The target is a glutamine amidotransferase from Tatumella sp. UCD-D_suzukii.

Target sequence: DRLPWSEATAEWIRQAMAAEMPLLGVCYGHQLMAHALGGEVGYLDCIRETGCLPVSLTPSAAADPLLENLPATFPVHLTHMQSVTRLPAGAEVLGRSAIDPHQIIRYGKYAVSTQFHPEFPVAAARAMIERNRTVFSQEGRDTDVILAQITETPEATGILQRFIEHHLPDGRAEGC

Starting binder, a 70-residue minibinder: RIVILLIDADEDSLEFFLKVLKEVEKKLDKGYKLDVKVDPLPEPLSDDFVLYVITVSLDDDDDDVPDKFK

In silico complex, binder last:
Amino acid sequence: DRLPWSEATAEWIRQAMAAEMPLLGVCYGHQLMAHALGGEVGYLDCIRETGCLPVSLTPSAAADPLLENLPATFPVHLTHMQSVTRLPAGAEVLGRSAIDPHQIIRYGKYAVSTQFHPEFPVAAARAMIERNRTVFSQEGRDTDVILAQITETPEATGILQRFIEHHLPDGRAEGC
Amino acid sequence: RIVILLIDADEDSLEFFLKVLKEVEKKLDKGYKLDVKVDPLPEPLSDDFVLYVITVSLDDDDDDVPDKFK
């Protein structure tokens, strides 16, 4: 009841899951989905994970329709101070970073979440870093090094596209 | 059928996501179009970020969306 997020939204998530609605959560939504479904969220030991950093896929990802044929490691845009510290029962981790072992979580056939922002273009990633320059400097981070590492993240964008494409009807006759 | 996304986004990243949806729309057979609803939630986020519920469906399938998922 004293969590930093709305318990009304968490209950809505539980209802969407029970109705088997396709649901993808990103960053704050990822944490809220994990919380709603019985996992735990907590703060990172290193204060924050921020910038354009690699995510590495787990062996389970090779069979996952969202992640098949992607490189084993690819860059993603990250900005978070909390992480999923314990998975909900029955959930599976599909991707990890050096700091956060739960970067991509599959909760079931219809529900997936990512800690990273697959929807960030370079401009948004850079703007977020610039807005927090003073805070990052106080934490001992070299903001100019972080900015120099910002790149396009086409694999992450592709995960968004695949999720939507996989779960929308395509209007074709069944695969016969 | 509908697809729901919970995304905390700023103005630029929301705009980019909508472009991603246009690319998905171009891949649909038979000239189908997407119906996209973007609804902000009052979560306490910072840095111009808003938690959005983004609901994506084909134009013909709106009747299948239960009201409680708006």

None of these binders has been made or tested; every structure and outcome is a computed prediction.

Round 1: what do S13A and L51G do? The binder's Ser13, in its first helix, rests against target Glu119 and Phe120, while Leu51, in its third strand, meets target Tyr28.

Result: the pair scores below the starting design, which remains the current lead. Ala13 keeps the same neighbors, but Gly51 loses its contact, the binder shifts, and its Ile4 gives up backbone hydrogen bonding to target Leu24. Glycine removes a hydrophobic side chain and tends to loosen strands, making it the likelier cause.

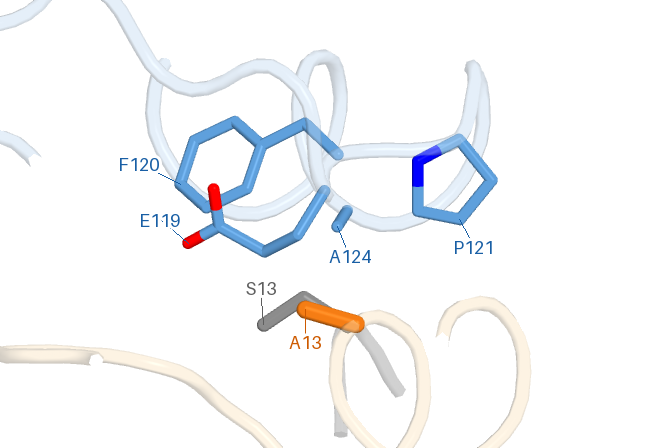
S13A beside target Glu119 and Phe120, with the old side chain gray, the new one orange and target residues blue. These views use one predicted model apiece and draw its polar contacts as dashes; some don't hold up in repeat predictions, and the text doesn't count them.

Round 2: how about L21I with L28Y? The binder's helical Leu21 only grazes target Ile164, and its loop residue Leu28 has no lasting partner.

Result: the changes are predicted to be helpful, and both join the current lead. The binder's new Tyr28 reaches target Gly171 and Arg172. Its Leu5, Phe17 and Val20 also pick up target Leu160, Val26 and Thr157, respectively, although its Asp10 loses a salt bridge to target Arg131. The ring's longer reach may contribute, but neither change is tested alone.

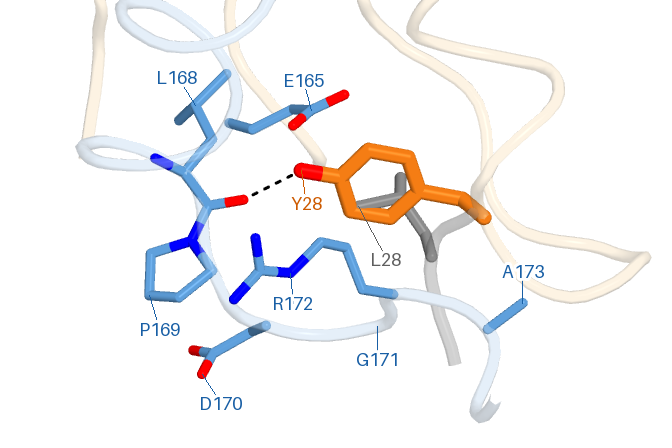
L28Y with the target loop from Leu168 to Ala173.

Round 3: what happens with I4L and P66E? Ile4, in the binder's first strand, lies against target Trp12, Met21 and Leu23 and forms backbone hydrogen bonds with target Pro22 and Leu24. Binder Pro66 is in a loop with no steady contact.

Result: the variant scores about level with the current lead and is not kept. Leu4 reproduces the isoleucine's contacts, suggesting that this hydrophobic patch accepts either shape.

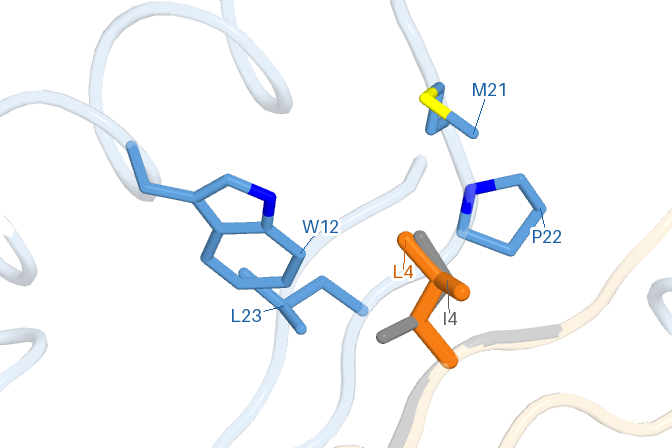
I4L among target Trp12, Met21, Pro22 and Leu23.

Round 4: what comes of R1Q and F17Y? Binder Arg1 touches target Pro169 and hydrogen bonds to the backbone of target His167. Phe17, on the binder's helix, sits against target Val26, Glu119 and Leu160.

Result: this design scores above the current lead and replaces it. Gln1 retains only the Pro169 contact. Tyr17 keeps the ring's neighbors and adds a hydrogen bond to target Glu119. Tyrosine plausibly suits a spot where hydrophobic residues border a carboxylate, though the gain belongs to the pair.

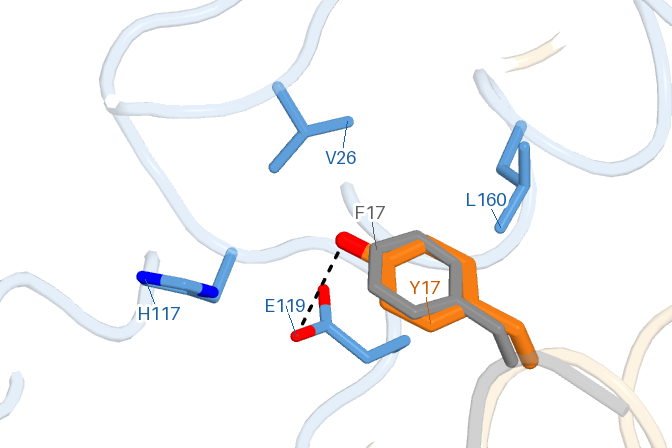
F17Y near target Val26, His117, Glu119 and Leu160.

Round 5: how does the binder's first strand respond to L5F and D8E? Its Leu5 contacts target Leu24 and Leu160, and its Asp8 leans on target Tyr28 and hydrogen bonds to that residue's backbone.

Result: the pair is predicted to be harmless, and the current lead stays. Phe5 extends to target Phe163 and Ile164, while Glu8 does what the aspartate did. Binder Gln1 and Leu58 let go of target Pro169, which may offset the added packing.

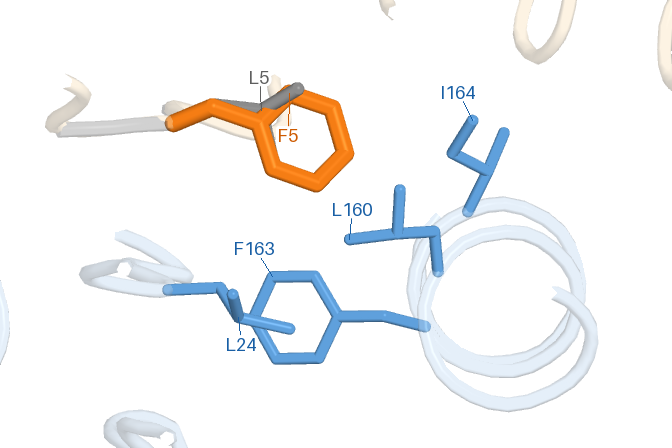
L5F with target Leu24, Leu160, Phe163 and Ile164.

Round 6: what if L5F comes with A9T? Binder Leu5 again starts beside target Leu24 and Leu160, while Ala9, farther along the strand, has no stable contact.

Result: the design scores far below the current lead. Thr9 finds no partner, and the binder repositions. Phe5 now faces target residues including Trp12, Ile13 and Met33, and makes the backbone bonds to target Leu24 and Val26 that belonged to binder Leu6. The strand appears to have slipped by a residue, which would put its side chains into different pockets.

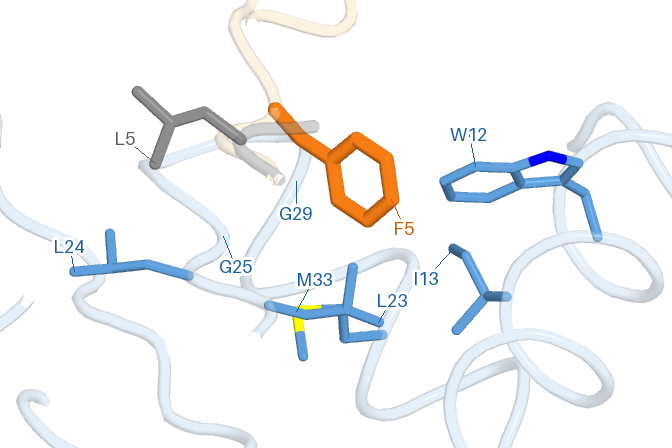
L5F near target Trp12, Ile13 and Met33, with the old binder laid onto the new pose.

Round 7: what is the effect of I4V and F49W? Binder Ile4 nestles against target Trp12, Met21 and Leu23, whereas the binder's loop residue Phe49 has no consistent contact in the current lead.

Result: the prediction is essentially unchanged, so neither is adopted. The shorter Val4 loses target Trp12 but keeps its backbone bonds, which may matter more here. Trp49 gains nothing for its size.

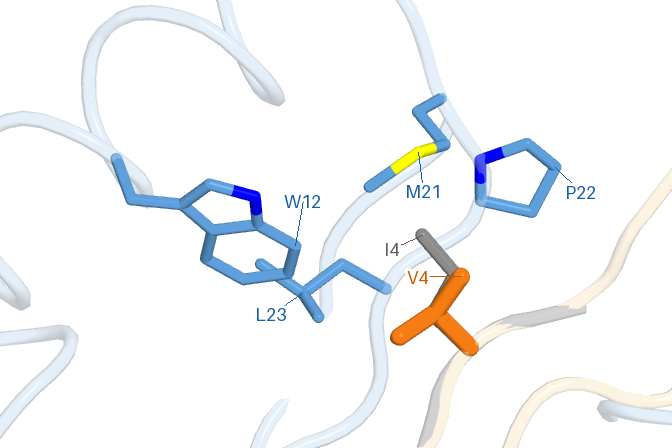
I4V beside target Trp12, Met21, Pro22 and Leu23.

Round 8: and I4V with L45V? Alongside the same trim next to target Trp12, this shortens a binder loop residue that touches target Tyr28.

Result: these changes are predicted to be harmless, and the current lead is retained. Val4 again loses Trp12, and binder Pro44 parts from target Pro4, but Val45 still reaches the target's tyrosine. Both positions seem to tolerate a smaller hydrophobic residue.

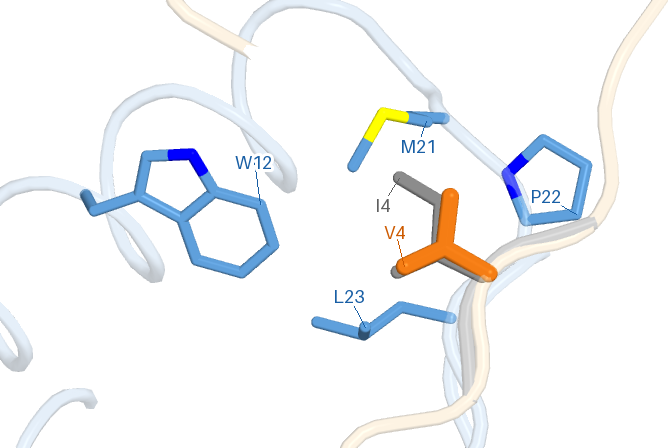
I4V with target Trp12 and the stretch from Met21 to Leu23.

Round 9: how does I4V fare with D48Y? Binder Ile4 starts in its patch around target Leu23, and Asp48, in a binder loop, has no regular partner.

Result: the combination is predicted to be harmful. Val4 holds target Trp12 this time but loses Met21, and Tyr48 makes no steady contact. Since I4V is tolerated in the previous two rounds, suspicion falls on D48Y, though the contacts do not show why.

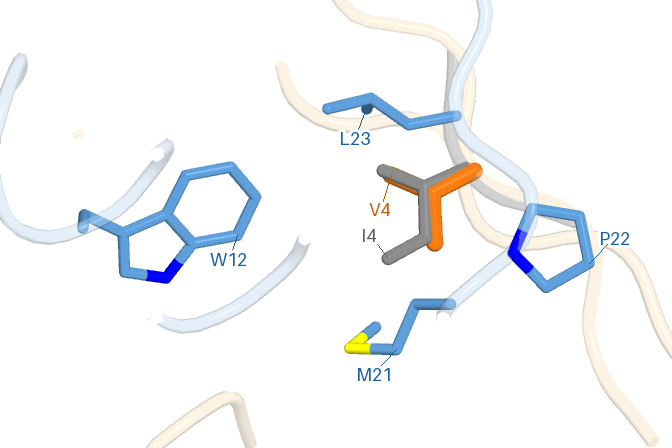
I4V and nearby target residues Trp12, Met21 and Leu23.

Round 10: what follows from Y17F and K27R? Both lie on the binder's helix, where Tyr17 hydrogen bonds to target Glu119 and Lys27 forms a salt bridge with target Glu165.

Result: the variant roughly ties with the current lead, which stays. Phe17 loses the hydrogen bond, while Arg27 keeps the salt bridge and adds hydrogen bonds to target Gln161 and, through the backbone, Ala173. Arginine may compensate for the missing hydroxyl, or the hydroxyl may matter little.

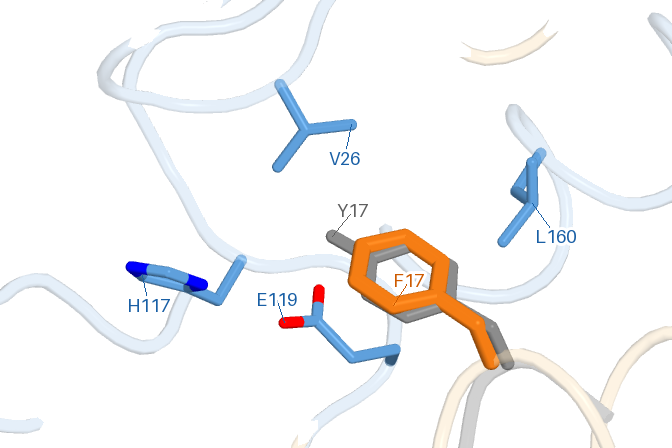
Y17F among target Val26, His117, Glu119 and Leu160.

Round 11: what about D12E and L34K? The binder's helical Asp12 has no lasting contact, and Leu34, in its second strand, just brushes target Leu168.

Result: the pair scores below the current lead. Glu12 remains unengaged, Lys34 settles against Leu168, and the binder's Tyr28 and Tyr32 meet target Asp170. These gains do not explain the drop; perhaps swapping a leucine for a charge unsettles the binder's own fold.

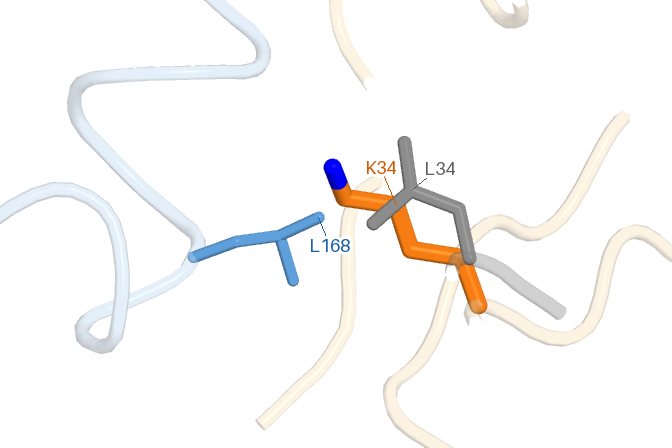
L34K next to target Leu168.

Round 12: how do L5F and D48Y behave together? Binder Leu5 lies against target Leu24 and Leu160, while binder Asp48 has no firm contact.

Result: they are predicted to be very harmful. Phe5 adds target Phe163 and Ile164, and Tyr48 finds target Arg131, but binder Pro44 and Leu51 lose target Pro4 and Tyr28, respectively. The new tyrosine may disturb its loop, consistent with round 9, and the bulkier Phe5 may make that harder to accommodate.

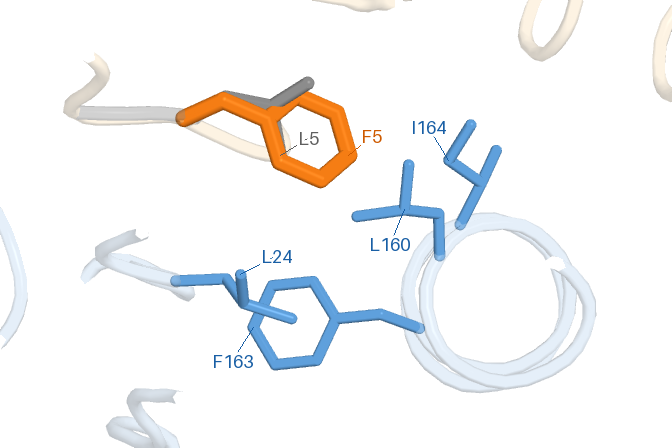
L5F beside target Leu24, Leu160, Phe163 and Ile164.

Round 13: what do L6F and E23L bring? Leu6, in the binder's first strand, fits against target Ile13 and Gly29, with backbone bonds to target Leu24 and Val26. The binder's helical Glu23 skims target Gln161.

Result: this design scores well below the current lead, a large drop. Leu23 remains marginal, while Phe6 loses the packing and backbone bonds, leaving only a faint touch on Val26. The ring is probably too bulky for this pocket and pries the paired strands apart.

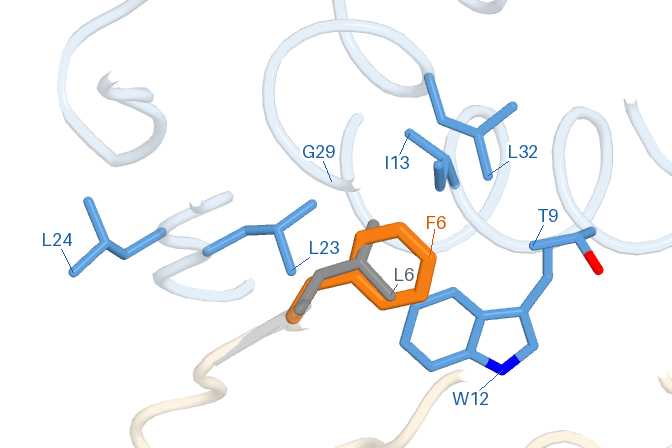
L6F with target Trp12, Ile13, Leu24, Gly29 and Leu32.

Round 14: what happens with V65A and F69L? Both sit in the binder's tail, and neither holds a target contact in the current lead.

Result: the changes are predicted to be harmless and are not carried forward. Neither new residue engages the target, suggesting that these positions contribute little to the interface.

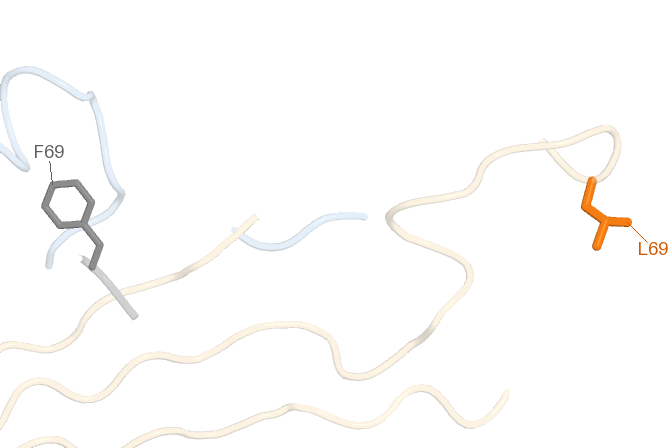
F69L with the old binder laid onto the new pose and no target residue close enough to draw.

Round 15: how do Q1L and F16L fare? Binder Gln1 touches target Pro169, and Phe16, on the binder's helix, covers target Glu119, Pro121 and Ala124.

Result: the variant scores below the current lead. Leu1 moves to target Met21, and Leu16 trades target Ala124 for Phe120. Binder Glu43 also loses a hydrogen bond to target Ser6. A flat ring may cover the target's Pro121 better than leucine does, but either change could be responsible.

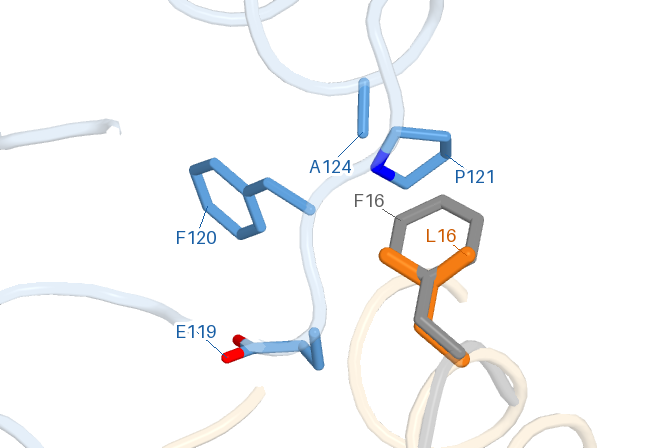
F16L near target Glu119, Phe120, Pro121 and Ala124.

Round 16: what comes of L5V and F49L? Binder Leu5 spans target Leu24 and Leu160, while binder Phe49 lacks a steady partner.

Result: the pair is predicted to be strongly harmful. Val5 scarcely reaches either leucine, Leu49 stays unengaged, and binder Glu43 loses hydrogen bonds to target Thr9 and the Ser6 backbone. Valine is probably too short here, although a structural role for Phe49 cannot be excluded.

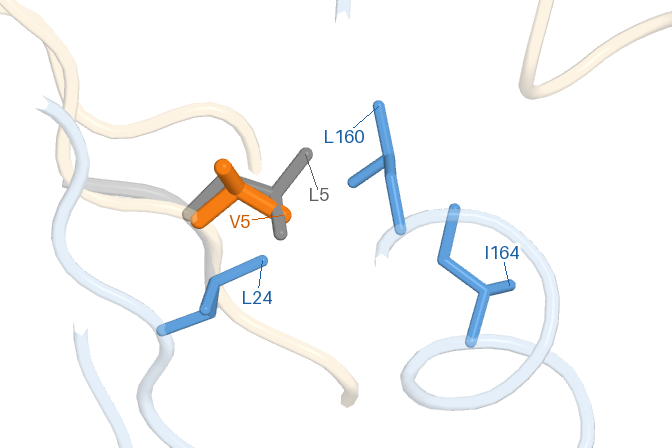
L5V with target Leu24, Leu160 and Ile164.

Round 17: what about V20N and Y28W? The binder's helical Val20 contacts target Thr157, Leu160 and Gln161. Its Tyr28 by now only grazes target Glu165 and Leu168.

Result: the design scores on a par with the current lead and is set aside. Asn20 loses Thr157 but hydrogen bonds to Gln161, and Trp28 rests on Leu168. The partly polar surroundings of binder position 20 may let a hydrogen bond stand in for lost packing.

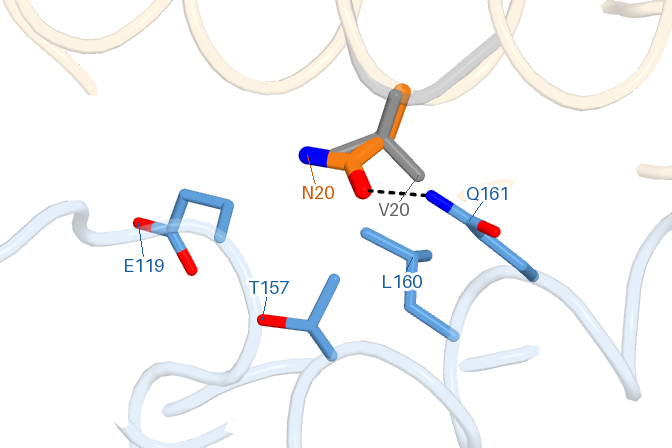
V20N among target Glu119, Thr157, Leu160 and Gln161.

Round 18: what do D8N and V24S do? Binder Asp8 touches target Tyr28 and bonds to its backbone, and Val24, on the binder's helix, sits against target Gln161 and Ile164.

Result: together they are predicted to be harmful. Asn8 preserves the aspartate's interactions, whereas Ser24 only brushes target Gln161, Ile164 and Glu165. Lost hydrophobic contact is the likelier reason, though removing the charge at binder position 8 could also count.

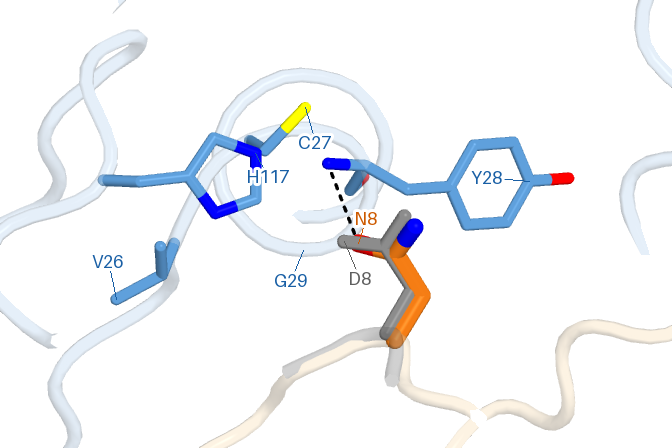
D8N beside target Val26, Cys27, Tyr28, Gly29 and His117.

The best design overall comes from round 4 and carries R1Q, F17Y, L21I and L28Y. It scores above the start, and its interface is predicted with confidence.

Final binder: QIVILLIDADEDSLEFYLKVIKEVEKKYDKGYKLDVKVDPLPEPLSDDFVLYVITVSLDDDDDDVPDKFK

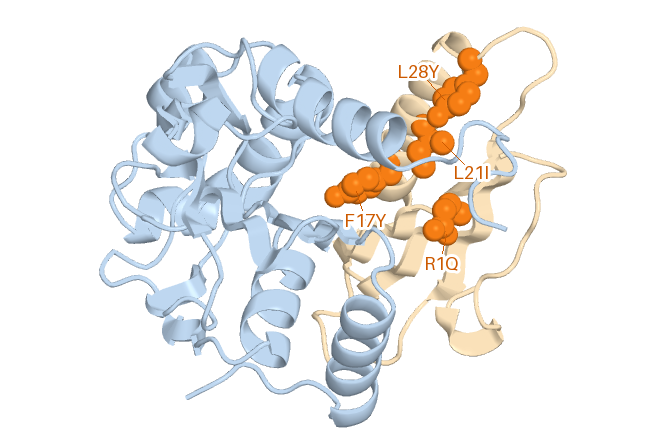
The final complex, with the target pale blue, the binder pale orange and side chains that differ from the start as orange spheres.

So what does this target want? The predictions favor a binder strand that pairs, through positions 4 and 6, with the backbone of target Pro22, Leu24 and Val26, and carries hydrophobic side chains from positions 3 to 7. Binder position 4 accepts isoleucine, leucine or valine, but leucine is the safest choice at 5 and 6. Valine at 5 and phenylalanine at 6 each accompany a large drop, and phenylalanine at 5 is tolerated in only one of its three pairings.

On the binder's helix, the predictions favor aromatic rings at 16 and 17 beside target Glu119, a hydrophobic residue at 24 against target Ile164, and a positive charge at 27 for target Glu165. Position 20 appears to take valine or asparagine. Binder positions 8, 43, 45 and 51 gather around target Tyr28, with hydrogen bonds from Asp8 and Glu43 and hydrophobic contact from the two leucines.

Glycine at binder position 51, serine at 24, leucine at 16, lysine at 34 and tyrosine at 48 are best avoided, with the caution that each appears only alongside another change. Extra contacts at the edges are no guarantee of stronger predicted binding; the favored designs keep the strand in register and the packing around it intact.